# A nanobody against a FeoA-like domain

A phenylalanine sat beside a proline on one loop of our target, offering an oily surface to an approaching binder. That target was a ferrous iron transporter FeoA-like domain-containing protein from Bdellovibrionales, and the binder was a nanobody, numbered here sequentially along its chain. Structures and binding changes alike came from a model's assessment of each predicted interface, with nothing measured.

Target sequence: MESVENPDQTLADMPIGAVSQIQKLSGDMELNRRLREIGFYEGAIIKVQGRMPFHGPMVIELDSCSLALRLGEAQQLIVRRCP

Starting nanobody: EVQLVESGGGTVQPGGSLRLSCEVSGTNFSDSDLGWDRQAPGKQRELVATISSDGETYYADSVKGRFAISRDKDKNTVYLEMNNLKPEDTAVYYCDVIYLDSSLGLLFVSWGQGTQVTVSS

Predicted structure:
Amino acid sequence: MESVENPDQTLADMPIGAVSQIQKLSGDMELNRRLREIGFYEGAIIKVQGRMPFHGPMVIELDSCSLALRLGEAQQLIVRRCP
Amino acid sequence: EVQLVESGGGTVQPGGSLRLSCEVSGTNFSDSDLGWDRQAPGKQRELVATISSDGETYYADSVKGRFAISRDKDKNTVYLEMNNLKPEDTAVYYCDVIYLDSSLGLLFVSWGQGTQVTVSS
Repeated sequence: MESVENPDQTLADMPIGAVSQIQKLSGDMELNRRLREIGFYEGAIIKVQGRMPFHGPMVIELDSCSLALRLGEAQQLIVRRCP
Repeated sequence: EVQLVESGGGTVQPGGSLRLSCEVSGTNFSDSDLGWDRQAPGKQRELVATISSDGETYYADSVKGRFAISRDKDKNTVYLEMNNLKPEDTAVYYCDVIYLDSSLGLLFVSWGQGTQVTVSS
């Protein structure tokens, strides 16, 4: 077998510290365009740095950039946790 | 570019007090959410306190009643007053800002370089 892949999940389901690969941007076209402009595209590797309390935004690291994604936005990113 | 400069850290005995300051530049301070995080050696960084652009505050349970976050919009500065300090409060304290990049329409987070707080007997 060339690979054993973890299942696809939403980014919102990932725990703090998880490293994942973006599989699909399934949300709004405008949000997806903006995310792609900063490197959030299919195949990109991202890390969950933290989460604000009370369903607050998740802090997501890509390269040297830290983006705050609201829960609804994170639910629209399909990711696969890296082995 | 967004910059955050912390100050006010130091060494204090248990039961003592310190006031941390963080000057924020490169973004609209009044529209930003601000906070303080800390990281002790060998531990994960944890959120300590936040103050939203509307003035709403949040505190971690471990510091509630002892720490107070506030801000001065005229000085673009956020403060953390730390009272009744305990050895477990020893950490590097970082201020943070969540800000809108208006050209991208996305929220970003920036942190300062941190200031050391040491509580030792």

The nanobody's CDR3 paired backbone to backbone with the target strand carrying S66 and A68, and reached the helical residues R34, L35 and I38. CDR2 and the nearby framework met the target's P53–F54 loop. Each variant was built on, and compared with, the best design so far, the incumbent. Every substitution was in the nanobody.

## CDR3 between helix and strand

With F108->G, the modelled interface deteriorated sharply. This CDR3 phenylalanine had rested against the target's I38, C65 and L67, and the variant had no reliable pose. Glycine removes the side chain and loosens the backbone, and either could have mattered.

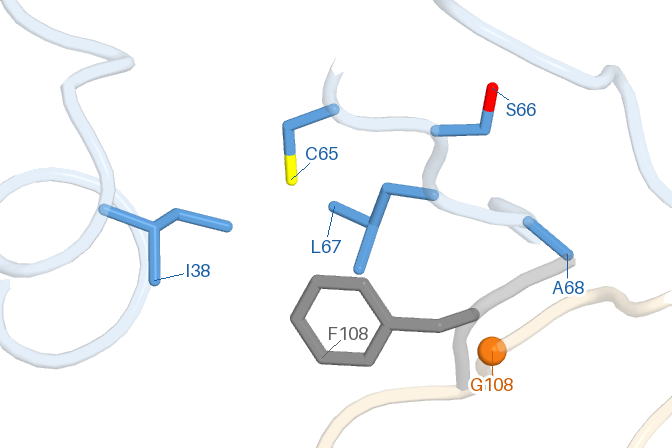
F108->G near target I38, C65 and L67, with the old side chain gray, the new one orange and target residues blue. Each close-up shows one of several predicted models, with close polar atoms joined by dashes; the description keeps to bonds found in a majority of the models.

L104->I and F108->M together left the prediction about level, so the incumbent stayed. Position 104 still touched target I38 but lost its backbone hydrogen bond to R34. Methionine retained only L67, and the nanobody's L106 slipped off I38 while its V109 gained A68. A flexible nonpolar side chain seemed tolerable at 108.

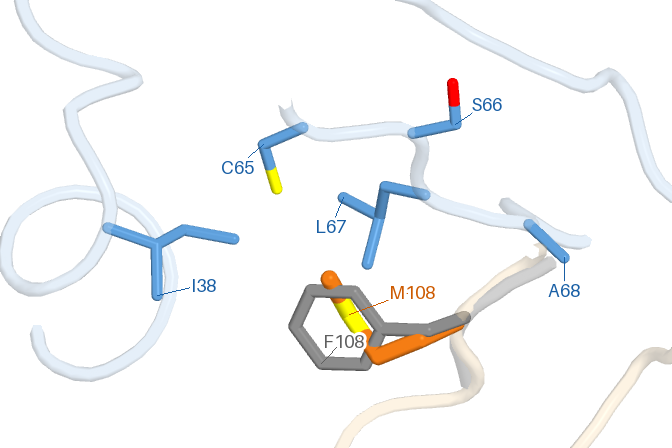
F108->M beside target I38, C65 and L67.

F108->Y came out behind in the prediction. Tyrosine kept the target's C65 and L67, but I38 lost touch with nanobody positions 104, 106 and 108. The added hydroxyl may have suited this greasy patch poorly and displaced the loop.

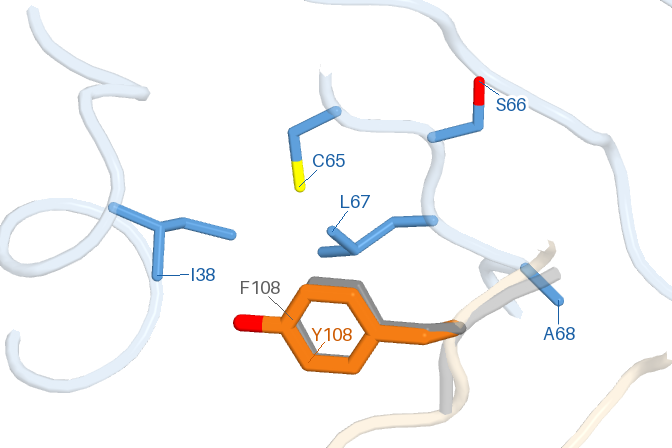
F108->Y with target I38, C65 and L67.

L106->K made the nanobody far less likely to bind, by the model. Leucine had nestled among the target's R34, L35, I38 and L67, whereas lysine yielded no trustworthy pose. A positive charge was presumably unwelcome among hydrocarbon side chains and beside an arginine.

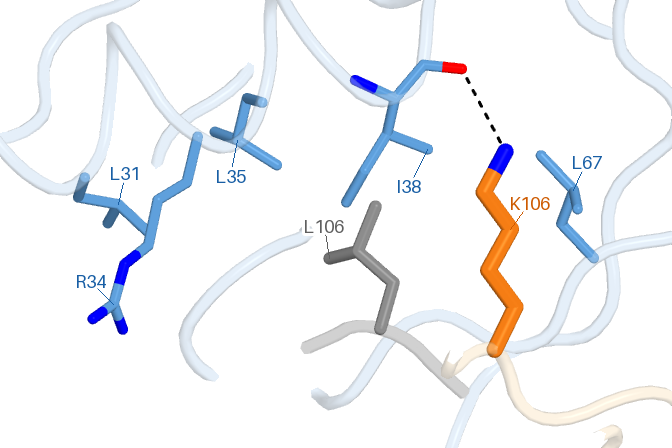
L106->K among target R34, L35, I38 and L67.

I98->W with L107->V made no real difference to the modelled interaction, and neither was kept. Tryptophan extended this CDR3 position's reach from target M52 to P57, V59 and A68, and framework W111 picked up Q49. Valine preserved the packing and backbone bond with A68. Broader contact had brought no predicted gain.

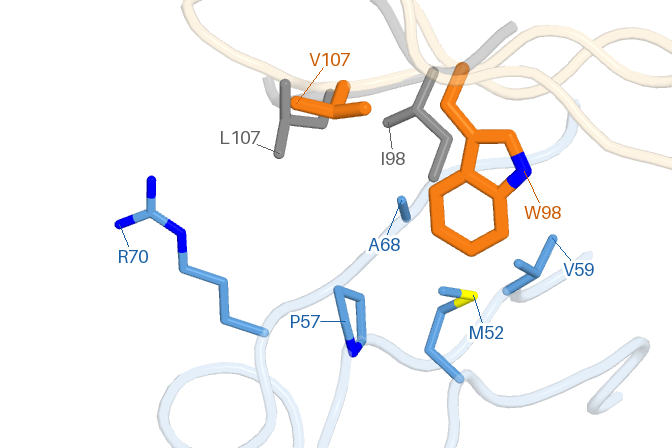
I98->W and L107->V near target M52, P57, V59 and A68.

For L104->P plus F108->I, the modelled interaction got much weaker. The original residues had both leaned on target I38, and the variant could not be placed with confidence. Proline restricts the backbone and isoleucine is shorter than phenylalanine, but their effects could not be separated.

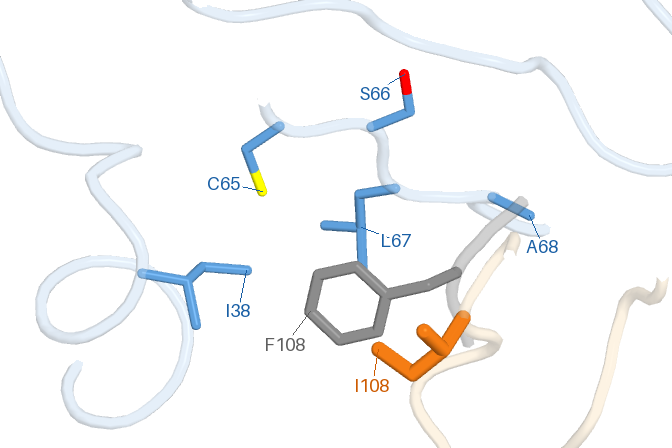
F108->I alongside target I38, C65 and L67.

Y58->M and L106->V fell far behind in the prediction. The pair replaced the CDR2 ring lying on the target's P53 and F54 and shortened the leucine between helix and strand. No dependable pose emerged to show which mattered more.

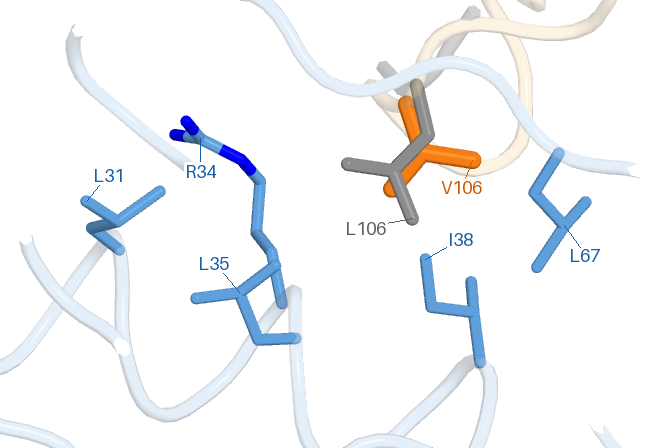
L106->V facing target R34, L35, I38 and L67.

When L106->I was combined with L107->I, the modelled interface deteriorated severely. The leucines had met the target's helix and strand, and their isomers left the pose uncertain. Isoleucine is just as greasy but branches nearer the backbone, so shape probably mattered at one position or both.

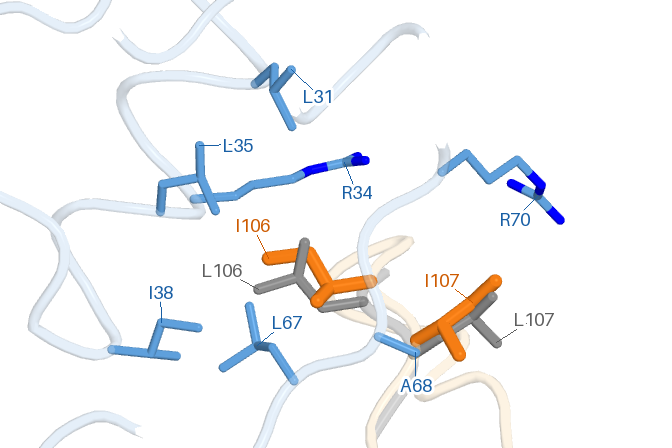
L106->I and L107->I near target R34, L35, I38, L67 and A68.

A variant carrying I98->F and L106->R was much less likely to bind, by the model. It found no convincing arrangement to replace the old contacts with target M52 and the helix. Since position 98 had accommodated tryptophan, arginine in the leucine's nonpolar seat was the likelier cause, though it was not isolated.

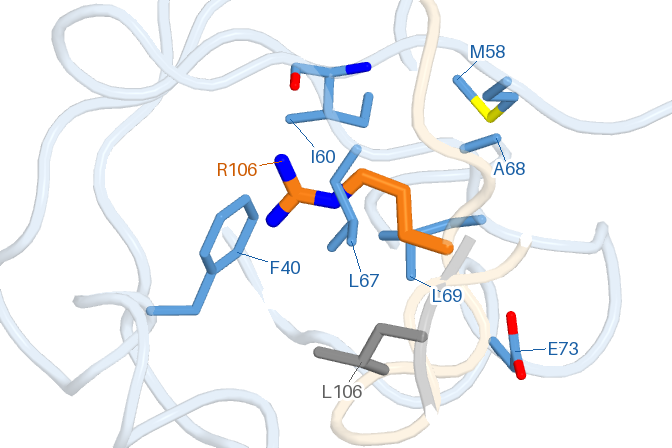
L106->R, with the variant laid onto the earlier design's pose, near target F40, I60, L67 and L69.

## The P53–F54 loop and the CDR3 contacts

Y58->W together with L104->V came out ahead in the prediction and became the incumbent. Tryptophan lay on the target's P53 and F54, as tyrosine had, while valine kept I38 but lost the backbone bond to R34. A broader ring might have covered the loop better, though neither substitution could claim the credit alone.

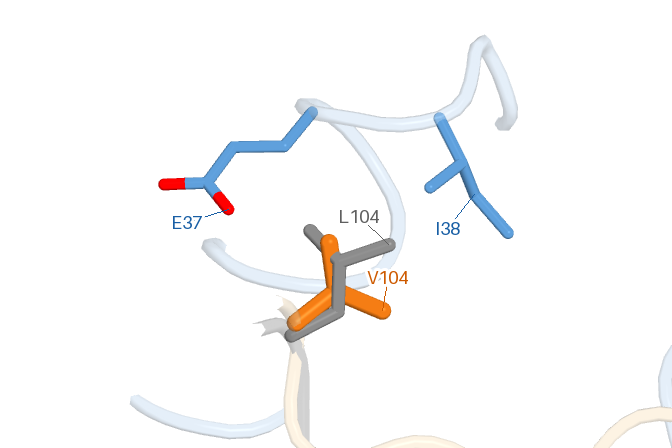
L104->V next to target E37 and I38.

L106->V, now alone, made the modelled interaction far weaker. The leucine's fit against target R34, L35, I38 and L67 gave way to an unreliable pose. Valine adds no charge, so this position apparently needed leucine's reach and shape as well as its hydrophobicity.

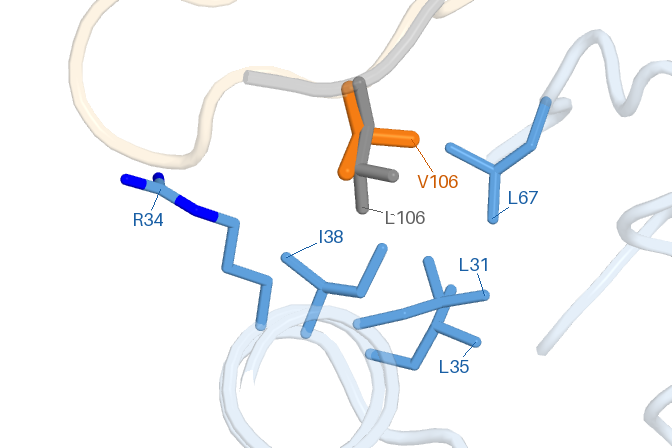
L106->V amid target R34, L35, I38 and L67.

With E56->R and L107->S, the modelled interface improved, and both were carried forward. In CDR2, glutamate had made no lasting contact, whereas arginine lay against target F54, the kind of aromatic face its flat, charged tip often favors. Serine maintained the bond to A68, which needs only backbone. Either substitution could have supplied the gain.

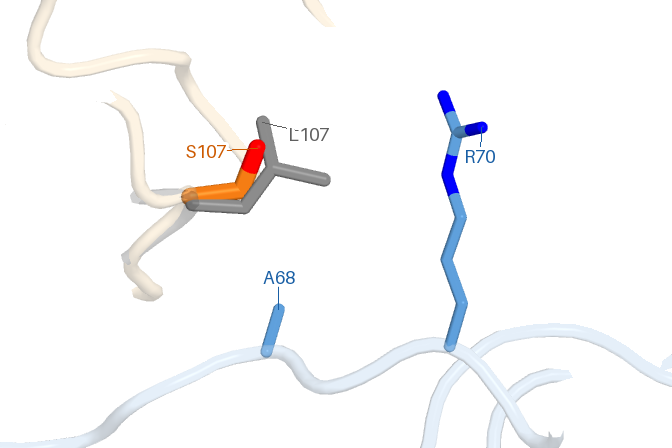
L107->S near target A68 and R70.

## Along the target strand

F108->G paired with V109->G landed far behind the incumbent in the prediction. Valine had touched target V59 and shared a backbone bond with S66, and the double glycine variant had no credible pose. Removing the ring at 108 had already been very costly alone, so the valine's share was unclear.

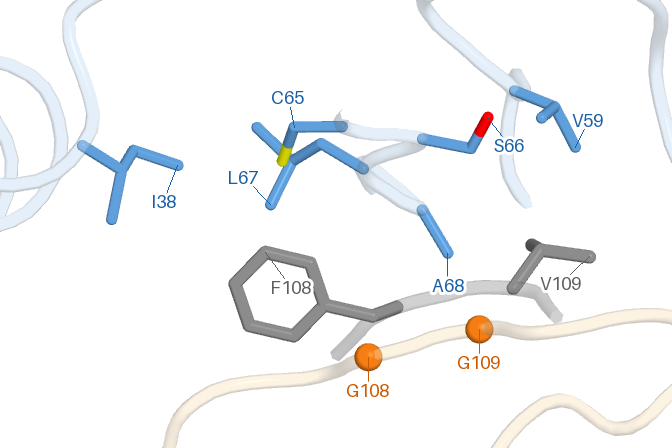
F108->G and V109->G, with the variant laid onto the earlier design's pose, near target I38, V59, S66 and L67.

G105->K and F108->Y weakened the modelled interaction. Lysine lay against target R34 in place of glycine's backbone hydrogen bond, bringing like charges together, and tyrosine held only L67. The nanobody's V109 gained A68, but its R56 left F54. The result agreed with the earlier tyrosine variant, although lysine may have contributed.

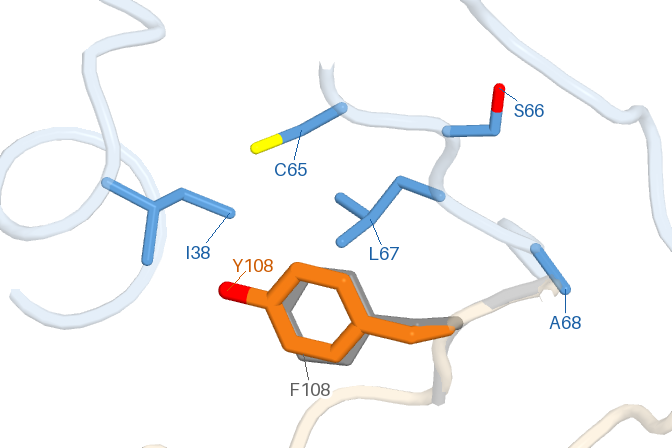
F108->Y near target I38, C65 and L67.

After V109->T, the nanobody was less likely to bind, by the model. The backbone bond to target S66 survived, but the packing on V59 disappeared. Threonine is nearly valine's shape with a hydroxyl replacing a methyl, which suggested that this spot preferred a fully nonpolar side chain.

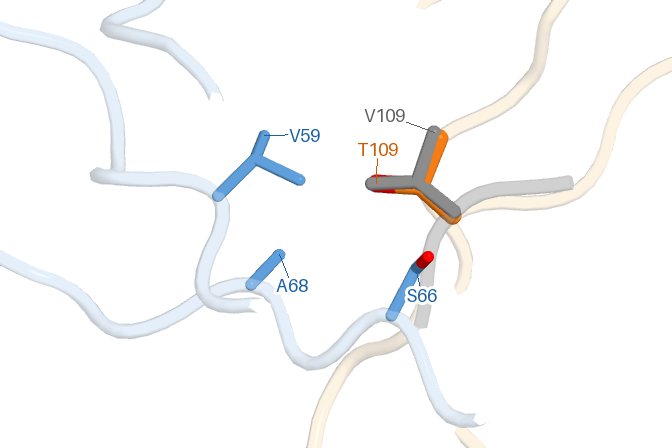
V109->T beside target V59, S66 and A68.

## CDR2 and the helix-facing side of CDR3

W58->I with G105->K came out behind in the prediction. Isoleucine still reached the target's P53 and F54, and framework L47 regained P53, but the nanobody's R56 lost F54. Lysine again traded the hydrogen bond to target R34 for packing. That trade or the loss of the broad ring could have explained the decline.

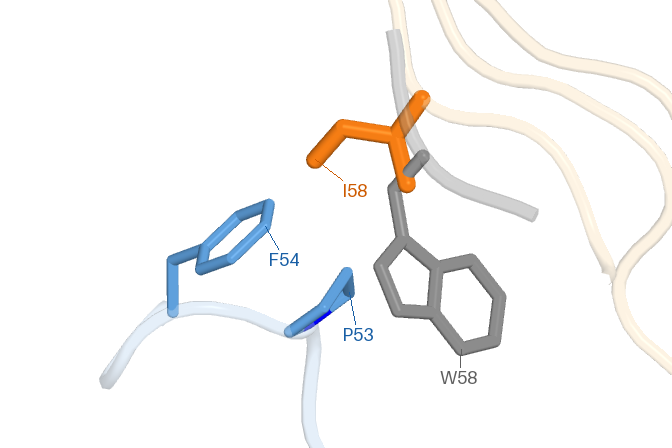
W58->I against target P53 and F54.

S52->T strengthened the modelled interaction, giving a new incumbent. Neither serine nor threonine at this CDR2 position touched the target consistently, so the contacts did not explain the gain. The extra methyl may have steadied the nanobody's own loop.

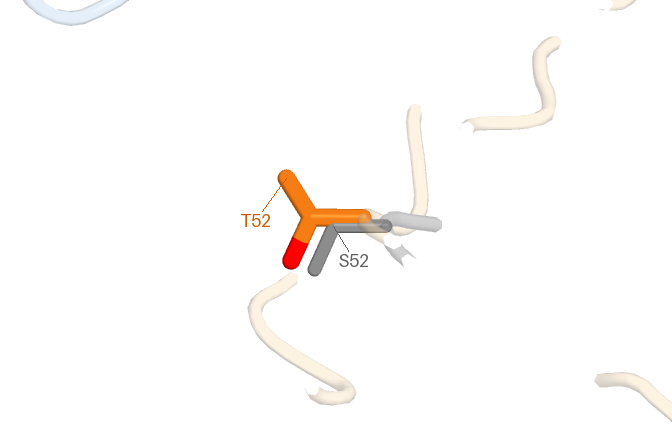
S52->T, with no target residue close enough to be drawn.

F108->M by itself left the modelled interface about as good as before, and phenylalanine stayed. Methionine reached the same target residues, I38, C65 and L67, while the nanobody's V109 added A68. An aromatic ring seemed dispensable if a long nonpolar side chain took its place.

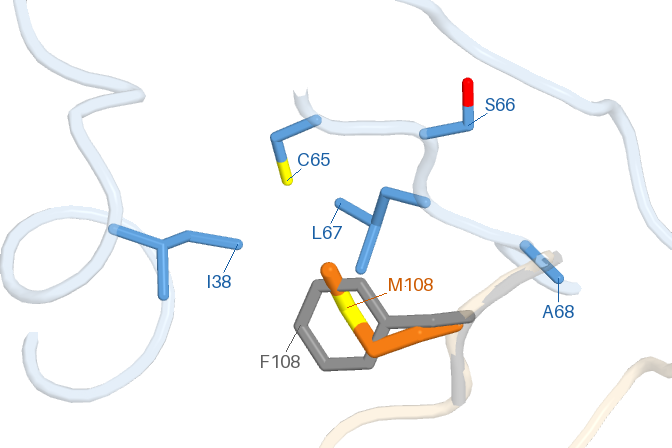
F108->M against target I38, C65 and L67.

## The whole interface

The best design carried S52->T, E56->R, Y58->W, L104->V and L107->S. It came out far ahead of the start in the prediction, with a confidently modelled interface.

Final nanobody: EVQLVESGGGTVQPGGSLRLSCEVSGTNFSDSDLGWDRQAPGKQRELVATITSDGRTWYADSVKGRFAISRDKDKNTVYLEMNNLKPEDTAVYYCDVIYLDSSVGLSFVSWGQGTQVTVSS

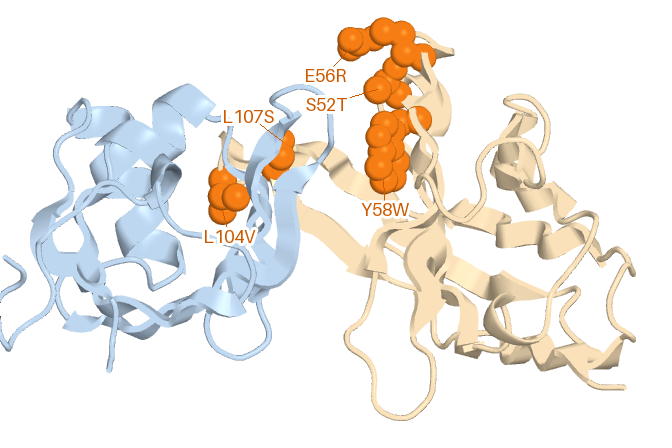
The final complex, with the target pale blue, the nanobody pale orange and side chains that differ from the start as orange spheres.

What did this target want? The predictions favored a nonpolar CDR3 core: leucine at 106 against target R34, L35, I38 and L67, phenylalanine or methionine at 108 against I38, C65 and L67, and valine at 109 against V59. Backbone bonds joined nanobody positions 105, 107 and 109 to target R34, A68 and S66, respectively, and a small polar side chain sufficed at 107.

At the target's P53–F54 loop, the favored design placed tryptophan at 58, with its L47 and T50 also on P53. It had threonine at 52, arginine at 56 and valine at 104, although none of these held a steady target contact in the final model.

The predictions argued against positive charge or branching near the backbone at 106, glycine or tyrosine at 108, and threonine at 109. Lysine at 105 looked doubtful, though it was never tried alone, and extra bulk at 98 showed no benefit in the pairs tested.